# A minibinder for the cysteine protease Prp

The target was the ribosomal processing cysteine protease Prp, from Eubacteriales.

Target sequence: MIDIIFYTKNDKKYSFECSGHAGYSDYGNDIVCSAVSALVINCINSINELTDSKTKLDSDDENGGYLKFEVESALSSDVSILIESLYLGLNEIKKNYNNYIDLHIEEV

Starting binder: SARAQLRRMRRIAAVFSERFEGQRDYLERIADRIDEILDGDGSDERLARLLRRQSALLARAVIRAIREDANR

Here is the predicted structure of the unmutated complex.
């Protein structure tokens, strides 16, 4: 089970956090973990390469189960669209693998 | 680092090419391109551009593989 939380302020997504570990114990978990990772890598790299936003990334590769990404600067429309695009892609994964991923939004 | 992310992406491509027939050839080409990038010398700026380009291709291939499998 992978748990993903998007954090919003004034209804704008500015941060997300991924936790949970799809080890090699279940076929569906291996697929979901890889798919989520592909989308997250693309989102973070797109923000870093295409925008001037200041961001913070915390990750724990050893356990393979934790990553938090946060925009620290003012949230531009470019960054907001990129984070929203990630959310839409994760929903696509969830449609096909509902029991392997939980996707939540939390207003702060 | 860019190299660590490329290695991660290489593993993702391998998982999906093994599991999904419909995108296998495309995913193998992405994996081959990542191997070429990792073998080469590049500036940090060049690696960042190559990383972003490959991450976009990988993300698209992964979603297409999932959609194609769901439609079987």
């Amino acid at each position: 089970m992978i748990d993903i939380i998007f954090y919003t302020k004034n209804d704008k997504k500015y941060s997300f956090e991924c936790s949970g570990h799809a080890g090699y114990s279940d076929y569906g978990n291996d697929i979901v973990c890889s798919a989520v990772s592909a989308l997250v890598i693309n989102c973070i790299n797109s923000i870093n390469e295409l925008t001037d936003s200041k961001t913070k990334l915390d990750s724990d590769d050893e356990n393979g189960g934790y990553l938090k990404f946060e925009v620290e600067s003012a949230l531009s429309s470019d960054v907001s669209i990129l984070i929203e695009s990630l959310y839409l892609g994760l929903n696509e994964i969830k449609k096909n693998y509902n029991n392997y991923i939980d996707l939540h939004i939390e207003e702060v | 680092s860019a190299r660590a992310q490329l290695r991660r992406m290489r593993r993702i491509a391998a998982v999906f090419s093994e599991r999904f027939e419909g995108q296998r050839d495309y995913l193998e080409r992405i994996a081959d391109r990542i191997d070429e990038i990792l073998d080469g010398d590049g500036s940090d700026e060049r690696l960042a551009r190559l990383l972003r380009r490959q991450s976009a291709l990988l993300a698209r291939a992964v979603i297409r593989a999932i959609r194609e499998d769901a439609n079987r």

Every structure and outcome here was computed, and none was measured.

## Helix 1 and the target's I31 and I41

Under F16V, predicted binding was far worse than for the parent, meaning the best design so far. On the binder's helix 1, F16 had rested against the target's I31, S34 and A35. With valine, no reliable pose emerged, suggesting that this patch needed the ring's bulk.

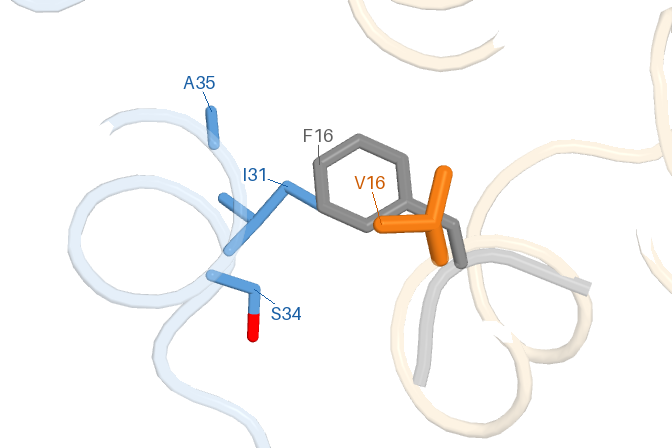
F16V beside the target's I31, S34 and A35, with the old side chain gray, the new one orange and target residues blue. The close-ups each come from a single predicted structure, whose polar contacts are dashed; the text follows the consensus of the predictions, so the two can differ.

Given V15Y, F16D and F20V, the binder was expected to bind far worse. Its placement became uncertain. F16 and the loop residue F20 had both covered the target's I31, and aspartate would be costly to bury there, though no mutation could be blamed alone.

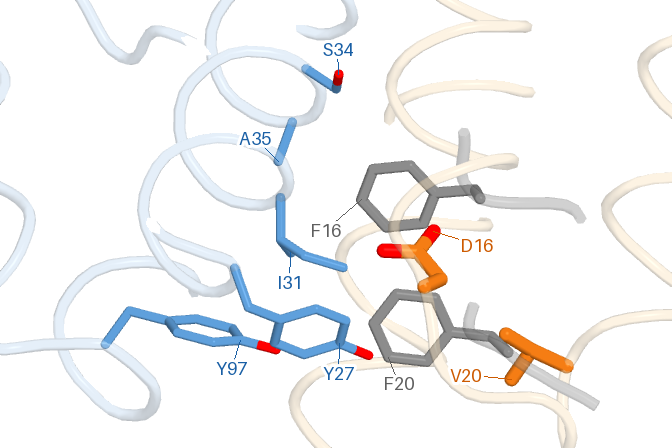
F16D and F20V, overlaid on the parent's pose, with the target's I31, S34 and A35.

I'd call Q5N a predicted winner for binding, and it became the parent. Both amides only grazed the target's I41, so the contacts left the gain unexplained.

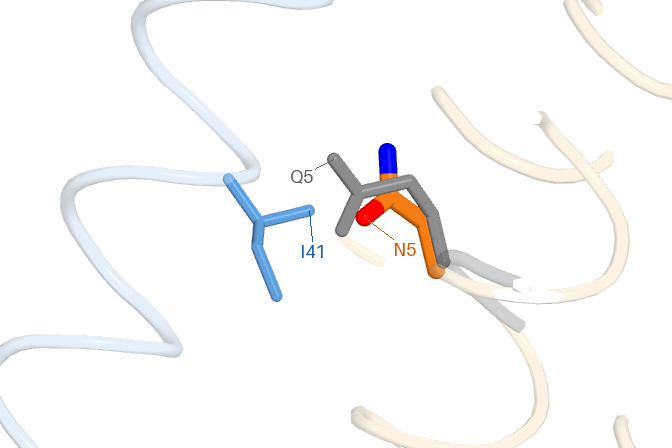
Q5N beside the target's I41.

## Where helices 1 and 3 meet the target

With M9R, R49Q and V62G, the modelled grip was far looser than before. No dependable complex appeared. M9 had lain against the target's I41 and V62 against its A35, so a charge at one site and a missing side chain at the other were both plausible culprits.

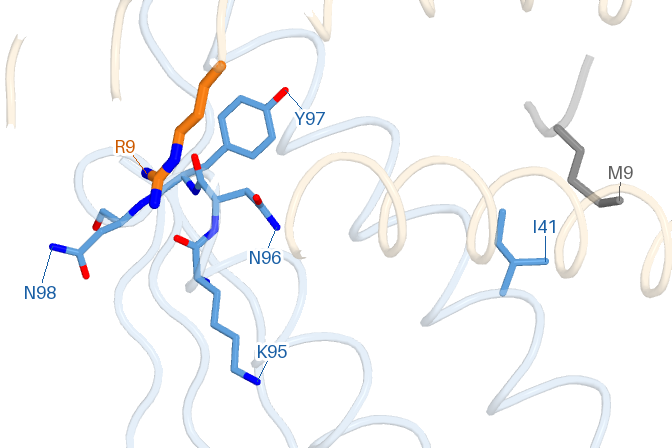
M9R, overlaid on the parent's pose, with target residues including I41.

The design with R8I, R52F and I63H performed far worse than the parent in prediction. I8 traded a salt bridge to the target's D61 for contact with its I41. F52 spread across the target's N45, S46, E49 and L50, while H63 and R67 both stopped packing against its E92. Touching more residues at one position had not ensured a better interface.

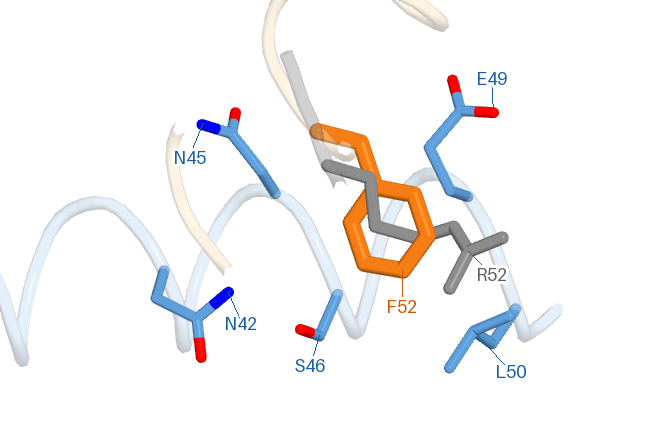
R52F with the target's N42, N45, S46, E49 and L50.

Introduced together, A48E, R49Q and L58M severely compromised the predicted affinity. The binder lacked a convincing pose. L58 had sat on the target's A38, where a more flexible methionine might fit less snugly, and E48 may have been repelled by the target's nearby E49.

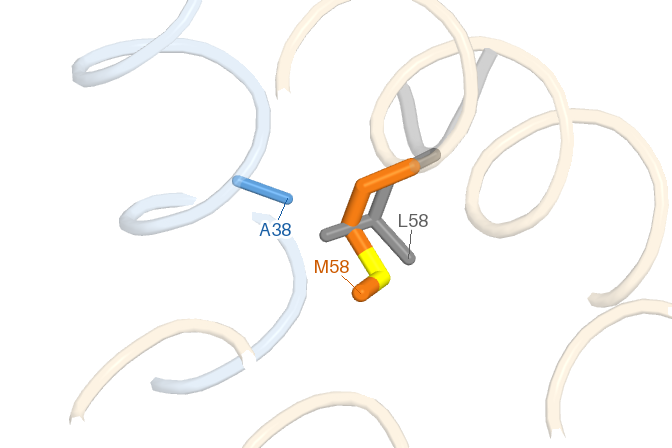
L58M beside the target's A38.

Under F20M, S55K and I66V, computed binding was much worse. The pose was again unreliable. S55 had hydrogen-bonded to the target's N42, in a spot that a long lysine might crowd. The other mutations altered side chains resting on the target's I31 and on its N96 and Y97.

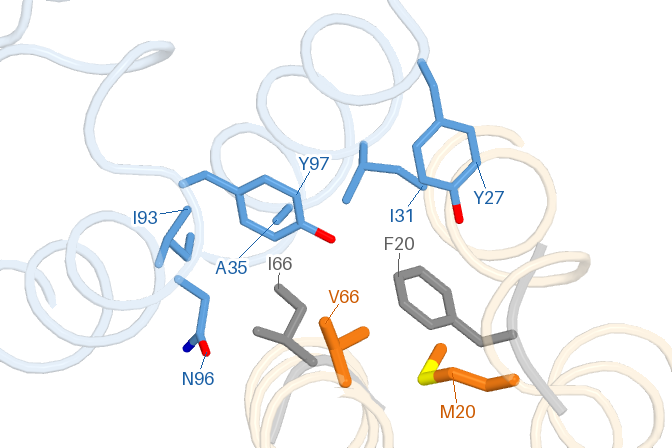
I66V and F20M, overlaid on the parent's pose, with the target's I31, N96 and Y97.

Given M9W alone, the binder was predicted to bind far worse. Methionine had fitted against the target's I41, but tryptophan yielded no trustworthy pose. Its rigid rings were probably too bulky for the space.

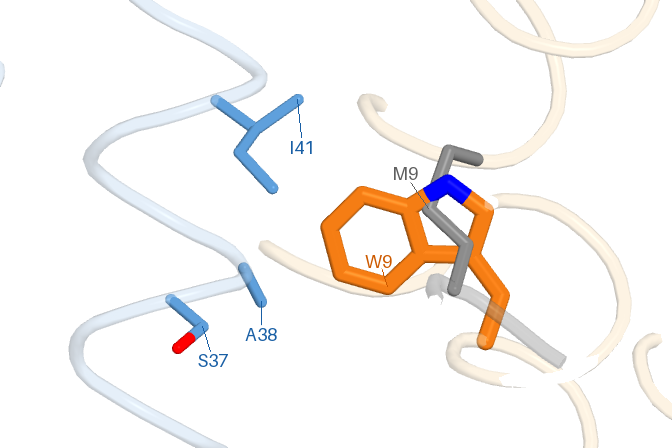
M9W with the target's S37, A38 and I41.

I'd call A56N with I63L a predicted winner, and both were carried forward. Position 56 kept its backbone hydrogen bond to the target's N42. L63 still touched the target's L39 but exchanged E92 for I93, and the binder's A59 now reached L39 too. That more hydrophobic packing may have helped, although neither mutation was tested alone.

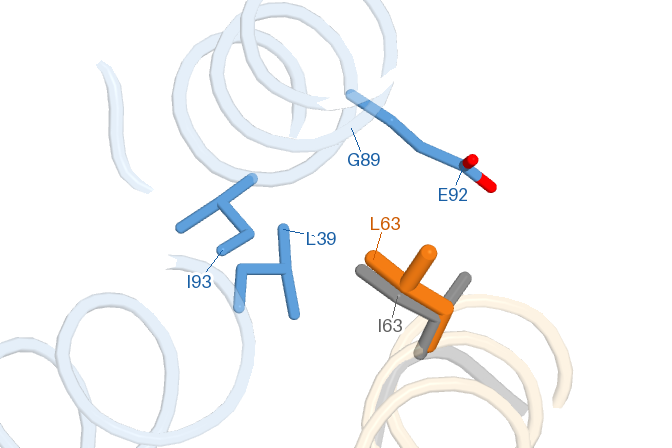
I63L with the target's L39, G89, E92 and I93.

## The loop and the edges of the interface

With R19K, G22L and R52A, the predicted grip was looser than the new parent's. K19 still met the target's I31, and position 22 still made no lasting contact. R52 had spanned the target's S46, E49 and L50, whereas alanine reached only E49. A59 also slipped off the target's L39, so thinner packing may explain the decline.

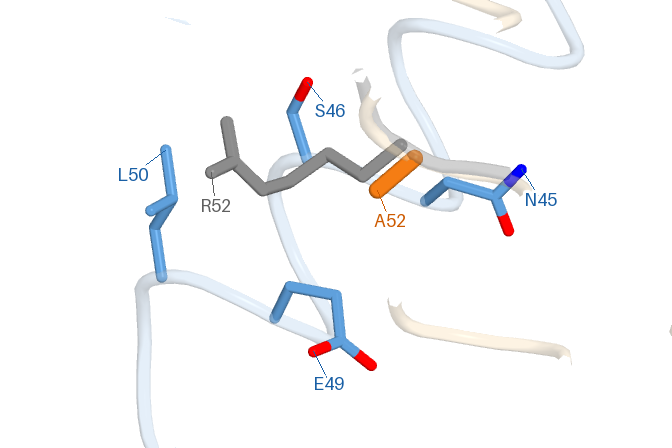
R52A with the target's N45, S46, E49 and L50.

The design with V15I, F20P and Y26E performed far worse than the parent in the model. It could not be placed with confidence. Of the three original residues, only F20 had firmly touched the target, at I31. Proline could also have reshaped the loop.

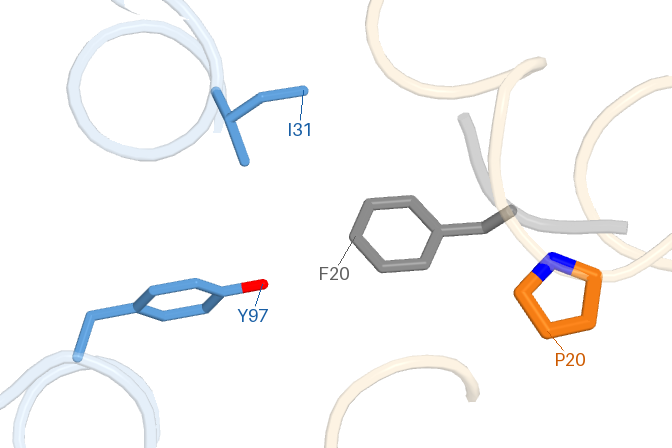
F20P, overlaid on the parent's pose, with the target's I31 and Y97.

Introduced together, R8F, M9A and L63M badly compromised the expected affinity. No credible pose remained. The design changed the binder's partners for the target's D61, I41, L39 and I93 all at once, leaving the cause unresolved.

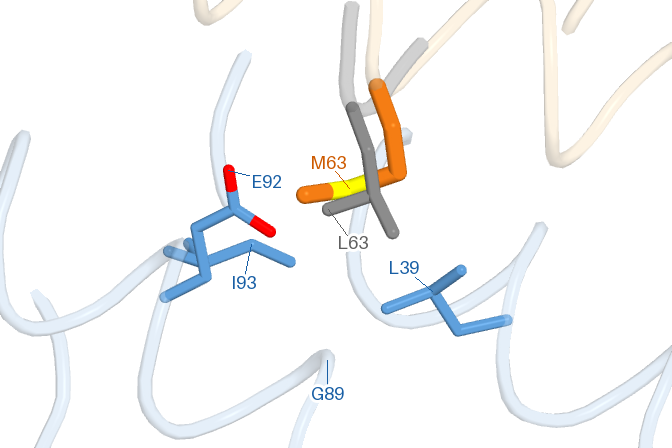
L63M with the target's L39, G89, E92 and I93.

Under F20L, R49V and R52K, predicted binding was worse. L20 still met the target's I31, but V49 lost a faint contact with its E49, K52 missed its S46, and A59 left its L39. New contacts, from V15 to the target's S34 and from D69 to its Y97, apparently did not compensate.

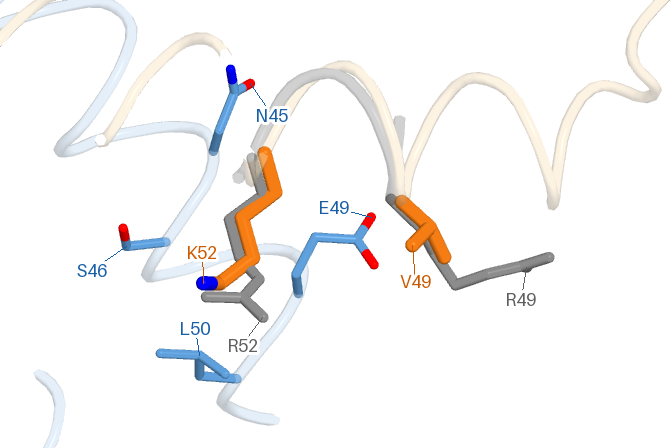
R52K and R49V with the target's N45, S46, E49 and L50.

## Along helix 3 and across to helix 1

Given V62T, the binder was expected to bind far worse. Valine had nestled against the target's A35, while threonine merely brushed its A38. The two side chains are nearly the same shape, so swapping a methyl for a hydroxyl at a nonpolar site was the likely problem.

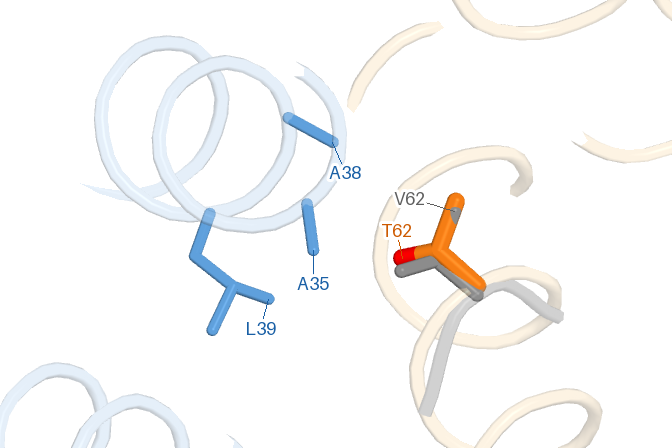
V62T with the target's A35, A38 and L39.

I'd call the combination of R49E, R52Q and I66A a predicted loser, by a wide margin. Position 49 stayed marginal, and Q52 touched only the target's E49. I66 had lain across the target's N96 and Y97, whereas alanine offered just a backbone hydrogen bond to N96. D69 bonded to the target's Y97, but A59 lost its L39 contact.

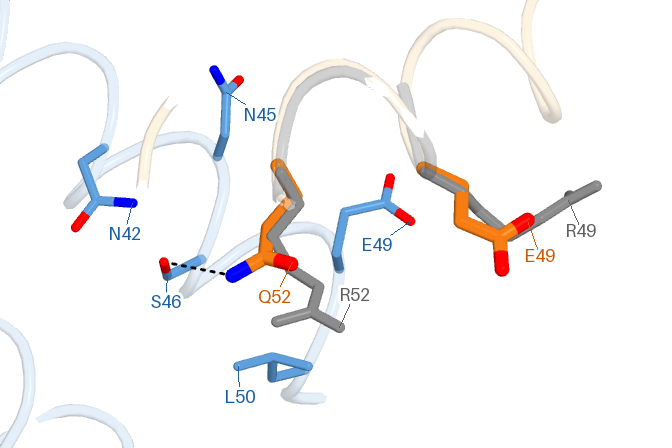
R52Q and R49E with the target's N42, N45, S46, E49 and L50.

With F20P and R46E, the computed grip was far looser than before. Position 46 had no steady target contact either way, while proline gave up the contact with the target's I31, making it the likelier cause. Again D69 bonded to the target's Y97 and A59 came away from its L39.

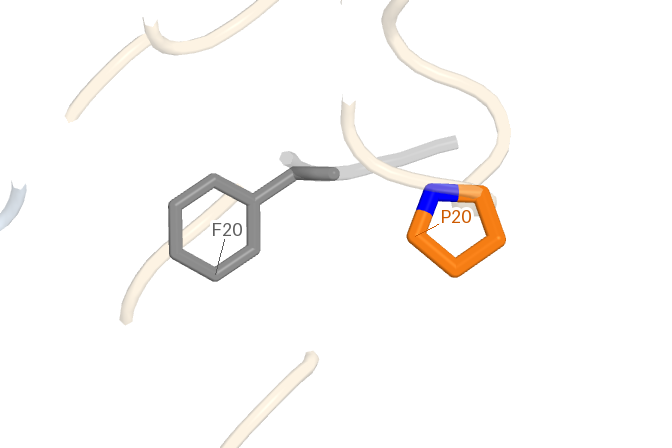
F20P, with the old binder laid onto the new pose and no target residue close enough to draw.

The design with N5V, R8T and R52E performed better than the parent in prediction, and replaced it. V5 packed against the target's I41, which asparagine had only grazed. T8 gave up the salt bridge to the target's D61. E52 lost the target's L50 but hydrogen-bonded to its S46, despite lying beside its like-charged E49. The new packing and hydrogen bond plausibly outweighed the losses, though the credit could not be divided.

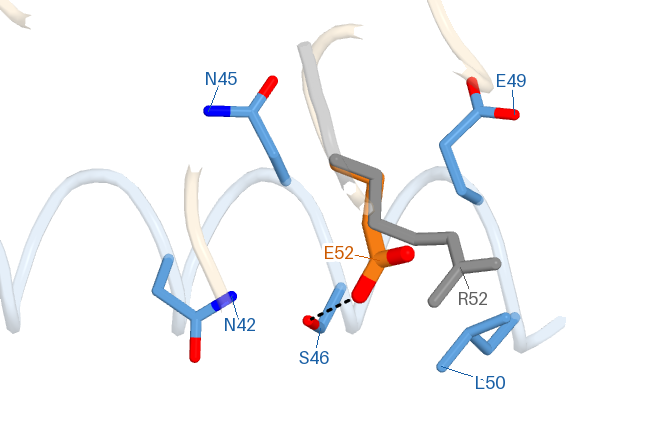
R52E with the target's N42, N45, S46, E49 and L50.

Introduced alone, I12G severely compromised the predicted affinity. I12 had covered the target's S34, S37 and A38, and without it no reliable pose was found. Glycine probably left a hollow there and may also have destabilized helix 1.

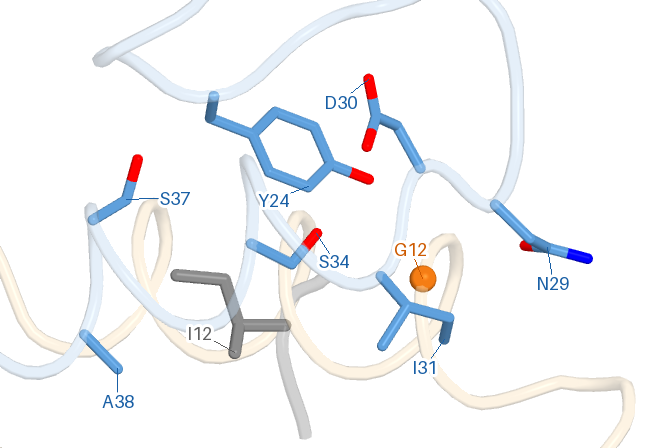
I12G, overlaid on the parent's pose, with target residues including S34, S37 and A38.

## The interface as a whole

The best design carried Q5V, R8T, R52E, A56N and I63L. It had a confidently modelled interface and was predicted to bind far better than the starting binder.

Final binder: SARAVLRTMRRIAAVFSERFEGQRDYLERIADRIDEILDGDGSDERLARLLERQSNLLARAVLRAIREDANR

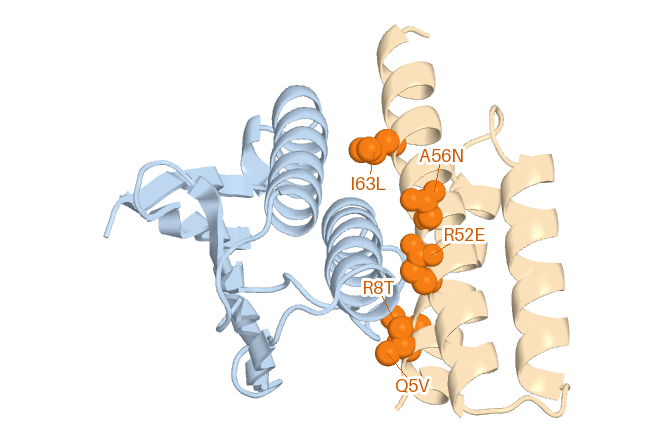
The final complex, with the target pale blue, the binder pale orange and side chains that differ from the start as orange spheres.

The predictions favored well-fitted hydrophobic side chains along the target's helix from I31 to I41. Single mutations gave the firmest evidence, supporting the binder's flexible M9 against I41, branched I12 over S34, S37 and A38, aromatic F16 over I31 and A35, and nonpolar V62 against A35.

Combined mutations gave softer support to the binder's V5 on the target's I41, F20 on I31, L58 on A38, L63 on L39 and I93, and I66 on N96 and Y97. At the polar edge, the best design used a small S55 and an acidic E52 to hydrogen-bond with the target's N42 and S46. The salt bridge to the target's D61 appeared dispensable.

The predictions argued against shrinking the binder's positions 12 or 16, putting tryptophan at 9 or a hydroxyl at 62, and, less certainly, placing proline at 20.